Nanobody Mutations Against Arsenate Reductase

The target is arsenate reductase from Bacteroidota: MRTFFYLSSCDTCKRIMKTLNLDSAIEQIDIKKNPLNEYQLDELFKLSKNYEVLFSKRAQLYKQRGFKDKVLNDTDYRMLILEHYTFLKRPILIYDKRIYIGNSSKVVEALKAFLDEQ

The starting nanobody, numbered sequentially along its chain: QVQLVESGGGLVQPGGSLRLSCVASGFSLSKGSLAAMGWFRQAPGKEREGLSLIWLGRPPHTSYSDSVKGRFTISRDNAKNTVYLQMNSLKPEDTAVYYCVAFITLPDGFEEYWGQGTQVTVSS

This is the structural model for those sequences.
């Protein structure tokens, strides 16, 4: 699978995409128009090894509000991601055996370096 | 705009029970989807404390802080955007202003909305 998942209504995603060398062999999917199906999410999971790392950091703000224990298990993260596209961390590149998740500077730099080598 | 209205607070003796209600409205005017609702409290001179959340997946998922686990129960009216907090075996330490919260997913993030709070006083 060679797919770039993004959200076109997200300014951060659009800014990041402008810096990337996404060739035509990489499918680009707007997760609002084409929400993840179970197959796509399961392919991401095979590389991420858990659903929590795929789950939006902003959706976990409750931890900063006084909940210190994990209140969701990994199955719960999977269900929520399938319920609504806004729970999925973005952007995500899956490229064969490689996965790049989110918009942190470290991830974006690594993603750009990888794509520039292809 | 999302609005939250709490009710059911009051004065109760130690060992007693109260049931708080929170009615959420205005979601049709929001560009997001309701993700979770929950309850927090703040006692005088203390930090705000999270008590319980209900996440609106299928099935819904509930969680509790250790301080109230086993005594408090969060529930939701499936037909409405209303959540309840059943509070049993109340102690003087449970005296606080209780706040309802709603978490809304958006294309570019999440929003949180807080009610005005309802006072709960546990005293003999």

Nothing here comes from measurement; every structure and every effect is predicted.

1. Problem: State how the A35S substitution alters the interaction between binder and target. Solution: The predicted interaction is enhanced. Ala35, in the binder's CDR1, rests against target Phe87, whereas the serine has no lasting contact. The pose shifts, however: the backbone of binder Arg58 gains a hydrogen bond to target Glu83, and binder Phe103 and Asp108 settle against target Arg65 and Asp11, respectively. The benefit may come from this repositioning. A35S is kept, and this mutant becomes the baseline.

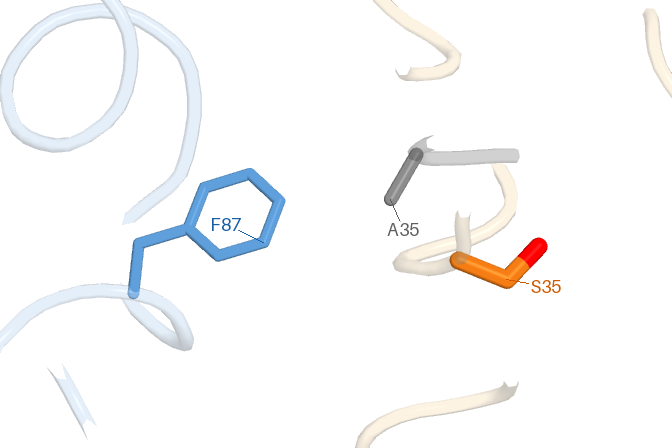
A35S beside target Phe87, with the old side chain in gray, the new one in orange and the target in blue. The close-ups each come from a single predicted structure, whose polar contacts are dashed; only those that persist from model to model count as bonds in the text.

2. Problem: If we make L53M and G109Q together, do we lose affinity? Solution: Yes, predicted affinity falls sharply. Leu53 in CDR2 lies against the rings of target Tyr62 and Phe67, while Gly109 in CDR3 only grazes target Arg58. The mutant cannot be placed reliably on the target. Methionine may fit the rings poorly, or glutamine may restrict a loop that needs glycine's flexibility, but the two effects cannot be separated. Neither mutation is kept.

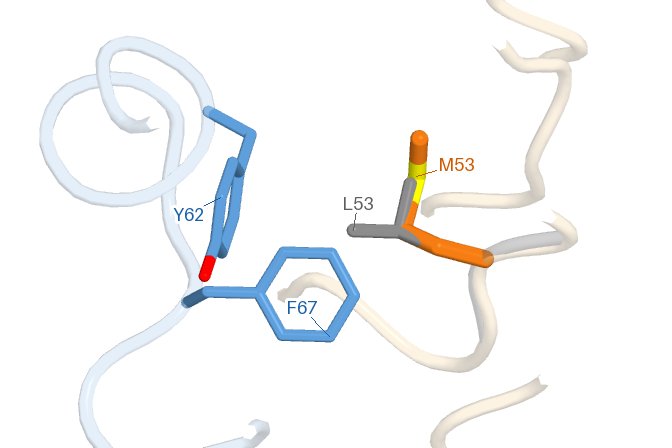
L53M overlaid on the baseline pose, with target Tyr62 and Phe67.

3. Problem: Would the binder bind better or worse after L53I? Solution: Much worse, according to the prediction. Isoleucine matches leucine in size and is also hydrophobic, yet no dependable binding pose emerges. It branches closer to the backbone, which suggests that the fit against target Tyr62 and Phe67 depends on side-chain shape. Leu53 stays.

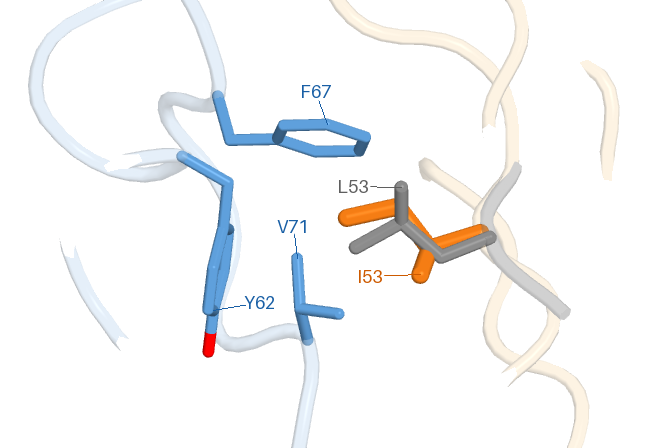
L53I with target Tyr62, Phe67 and Val71.

4. Problem: State how D108L alters the interaction. Solution: The modelled interaction is greatly diminished. Asp108 in CDR3 sits close to another negative charge, target Asp11, but it also hydrogen-bonds to the backbone of target Asp11 and Thr12 and to the Thr12 side chain, while touching Cys10. Leucine's side chain can make none of these bonds, and the mutant's placement is uncertain. The bonds probably outweigh the repulsion, and the baseline keeps its aspartate.

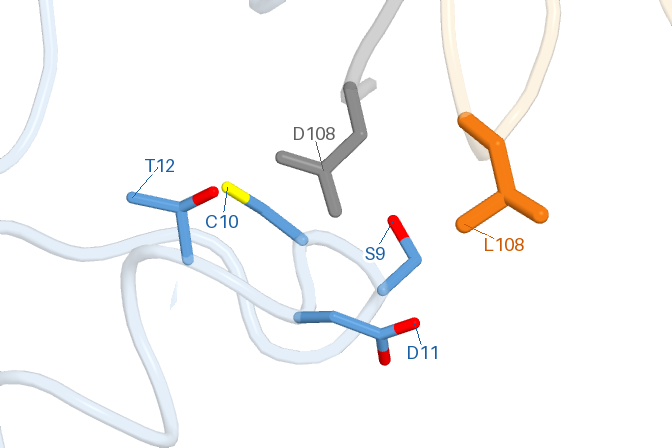
D108L overlaid on the baseline pose, with target Ser9, Cys10, Asp11 and Thr12.

5. Problem: If we make L34Y, do we lose affinity? Solution: Yes, a large loss is expected. Leu34 in CDR1 nestles against target His84 and Thr86, and with tyrosine there the complex has no convincing arrangement. A larger, rigid ring may crowd this patch or disturb the binder's own loop. The mutation is dropped.

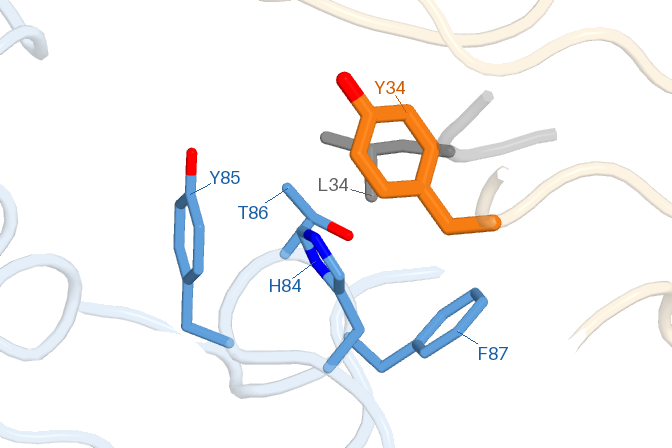
L34Y with target His84, Tyr85, Thr86 and Phe87.

6. Problem: Would binding be better or worse after W55F? Solution: It is predicted to be far worse. Trp55 in CDR2 spans a hydrophobic surface formed by target Tyr62, Leu72, Leu80 and Phe87. Phenylalanine is still aromatic, but its smaller ring presumably cannot cover the same area, and the mutant has no well-defined position on the target. Trp55 remains.

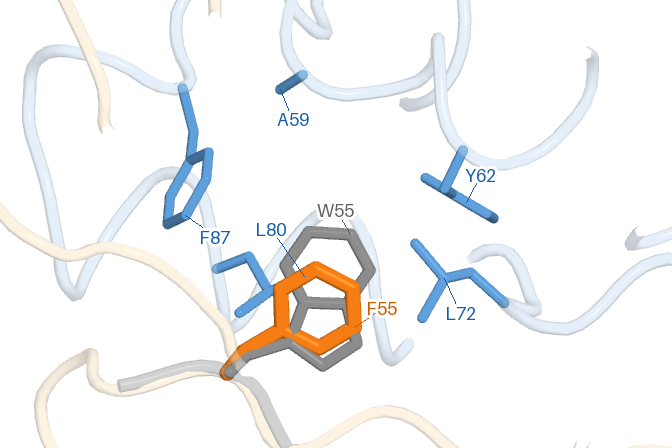
W55F overlaid on the baseline pose, with target Ala59, Tyr62, Leu72, Leu80 and Phe87.

7. Problem: State the effect of L53D on the interaction. Solution: The computed interaction is severely weakened. Aspartate puts a charge where leucine meets target Tyr62 and Phe67, and no trustworthy pose results. Burying a carboxylate against aromatic rings is generally costly. Since isoleucine also fares badly, the likely requirement is leucine's shape as well as its nonpolar character. The baseline is unchanged.

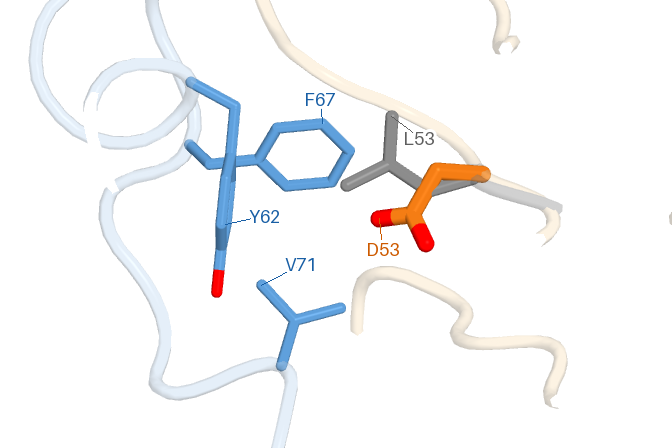
L53D overlaid on the baseline pose, with target Tyr62, Phe67 and Val71.

8. Problem: If we make E112Q, is affinity lost? Solution: Yes, modelled affinity drops steeply. Glu112 in CDR3 lies along target Arg65 and forms a salt bridge with it. Glutamine has nearly the same shape but no charge, and the mutant cannot be positioned with confidence. This points to the negative charge as the important feature, and Glu112 is retained.

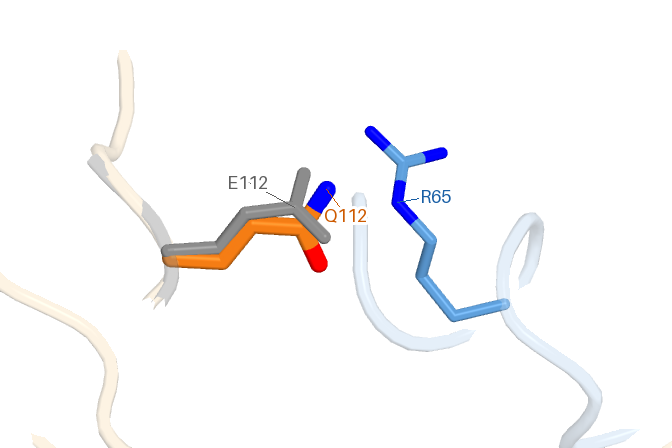
E112Q overlaid on the baseline pose, with target Arg65.

9. Problem: Would the binder bind better or worse after L56R? Solution: Better, as predicted for this complex. Leu56 in CDR2 hardly reaches target His84. Arginine hydrogen-bonds to that histidine and presses against both it and target Phe87. Its length seems to close a gap, with the carbon chain offering packing surface and the tip a polar partner. L56R joins A35S in the baseline.

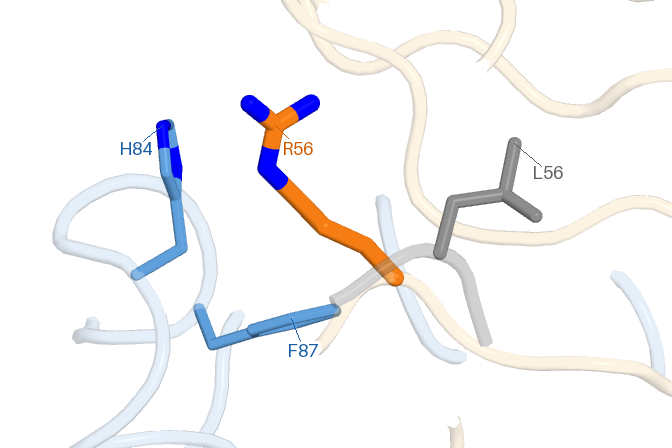
L56R with target His84 and Phe87.

10. Problem: State how F103L changes the interaction. Solution: The predicted interaction is much diminished. Phe103 in CDR3 leans on target Tyr62 and Arg65, whereas leucine keeps no stable contact. The pose also moves: binder Phe40 leaves target Gly66, binder His61 leaves target Asp76, and binder Asp108 loses its hydrogen bond to target Thr12. An aromatic ring pairs well with tyrosine and arginine, and here it may steady the whole nanobody. Phe103 stays.

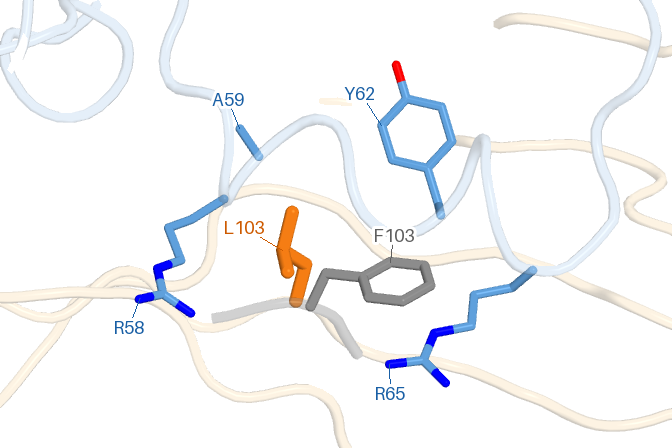
F103L with target Arg58, Ala59, Tyr62 and Arg65.

11. Problem: If we make D108S, do we lose affinity? Solution: Yes, computed affinity falls a long way. Serine is polar and removes the repulsion with target Asp11, yet it yields no reliable pose. Its short, neutral side chain probably cannot reproduce aspartate's hydrogen bonds to target Asp11 and Thr12. Together with D108L, this suggests that the site favors a carboxylate. Asp108 is kept.

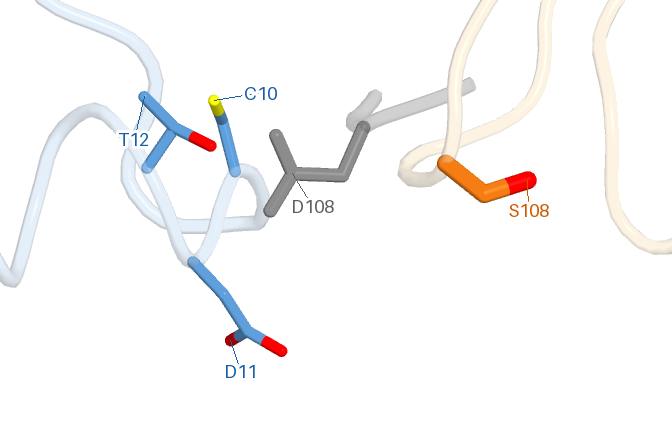
D108S overlaid on the baseline pose, with target Cys10, Asp11 and Thr12.

12. Problem: Would binding be better or worse after L29N and R58Y together? Solution: Better binding is predicted. Position 29 in CDR1 has no persistent target contact as leucine or asparagine, and position 58 in CDR2 only brushes target Glu83 as arginine or tyrosine. Elsewhere, binder Ser35 gains contact with target Ala59 and binder Phe103 with target Leu61, while binder Phe110 parts from target Arg58. The contacts at the mutated sites do not explain the gain, and neither mutation can be credited alone. Both enter the baseline.

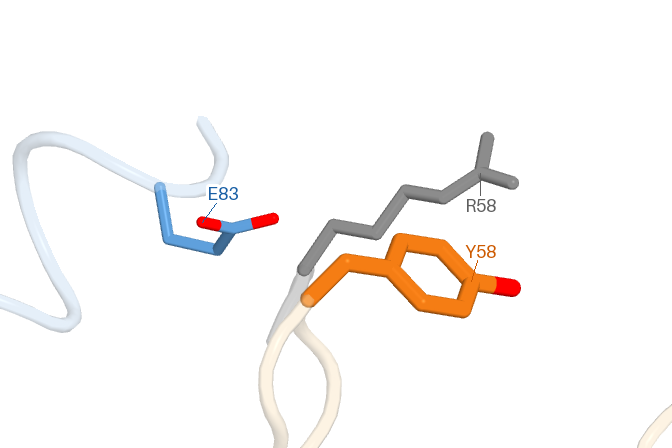
R58Y with target Glu83.

13. Problem: State how P107W alters the interaction. Solution: It is expected to be greatly diminished. Pro107 in CDR3 tucks against target Ser9 and Cys10, and its backbone hydrogen-bonds to target Arg90. With tryptophan, the binding geometry is left in doubt. The bulky ring may not fit, or the loop may need proline's rigidity. The mutation is not carried forward.

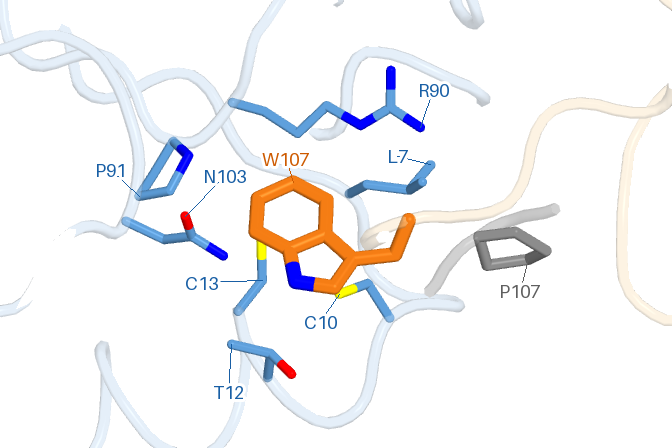
P107W among target residues including Leu7, Cys10, Thr12 and Arg90.

14. Problem: If we make both W55L and F110I, do we lose affinity? Solution: Yes, the predicted loss is large. Binder Trp55 covers target Tyr62, Leu72, Leu80 and Phe87, and Phe110 in CDR3 touches target Leu61. With both rings replaced by smaller aliphatic groups, no credible pose is found. W55F suggests that losing the tryptophan could be enough, so the effect of F110I itself is unknown. The baseline stands.

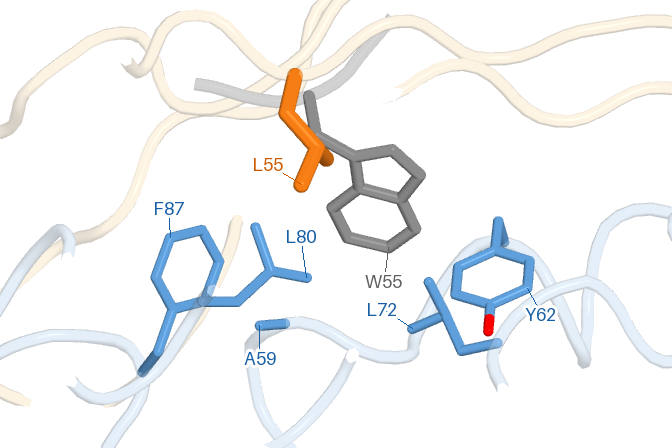
W55L overlaid on the baseline pose, with target Ala59, Tyr62, Leu72, Leu80 and Phe87.

15. Problem: Would the binder bind better or worse after P107L? Solution: Far worse, as modelled. Leucine is smaller than tryptophan, yet it too leaves the placement unresolved, so bulk may be only part of the explanation. Proline's compact ring probably both fits beside target Ser9 and Cys10 and holds the backbone toward target Arg90. Pro107 is retained.

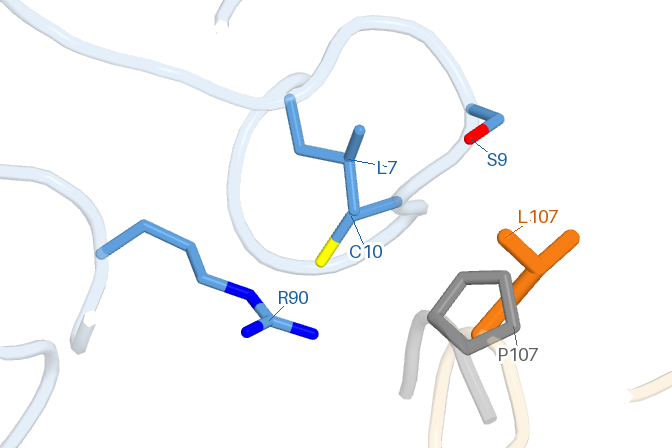
P107L with target Leu7, Ser9, Cys10 and Arg90.

The best design overall is mutant 12, which carries L29N, A35S, L56R and R58Y. It is predicted to bind far better than the starting nanobody, and its interface is modelled with confidence.

Its sequence is: QVQLVESGGGLVQPGGSLRLSCVASGFSNSKGSLSAMGWFRQAPGKEREGLSLIWRGYPPHTSYSDSVKGRFTISRDNAKNTVYLQMNSLKPEDTAVYYCVAFITLPDGFEEYWGQGTQVTVSS

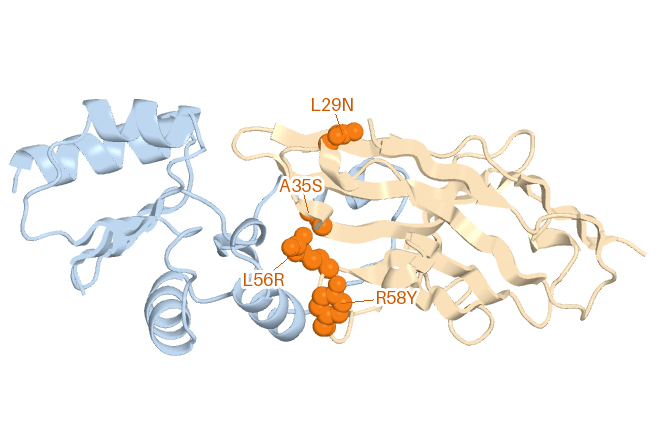
The whole final complex, with the target in pale blue, the binder in pale orange and the side chains that differ from the start as orange spheres.

What does this target want from a binder? The predictions favor closely fitted nonpolar side chains around target Tyr62: leucine at binder position 53, also meeting target Phe67; tryptophan at 55, reaching target Leu72, Leu80 and Phe87; and phenylalanine at 103, against target Leu61 and Arg65.

Around that center, they favor glutamate at 112 for the salt bridge to target Arg65, aspartate at 108 for hydrogen bonds to target Asp11 and Thr12, proline at 107 beside target Cys10, and leucine rather than tyrosine at 34. A long hydrogen-bonding arginine suits position 56, opposite target His84, and a small serine suits 35. Binder Asn29 and Tyr58 are supported only as a pair.

The predictions argue against shrinking the aromatic rings at 55 and 103, reshaping or charging Leu53, replacing Pro107, or neutralizing the acids at 108 and 112. Even conservative swaps can be costly at these positions, and a nearby like charge is not reason enough to remove a well hydrogen-bonded side chain.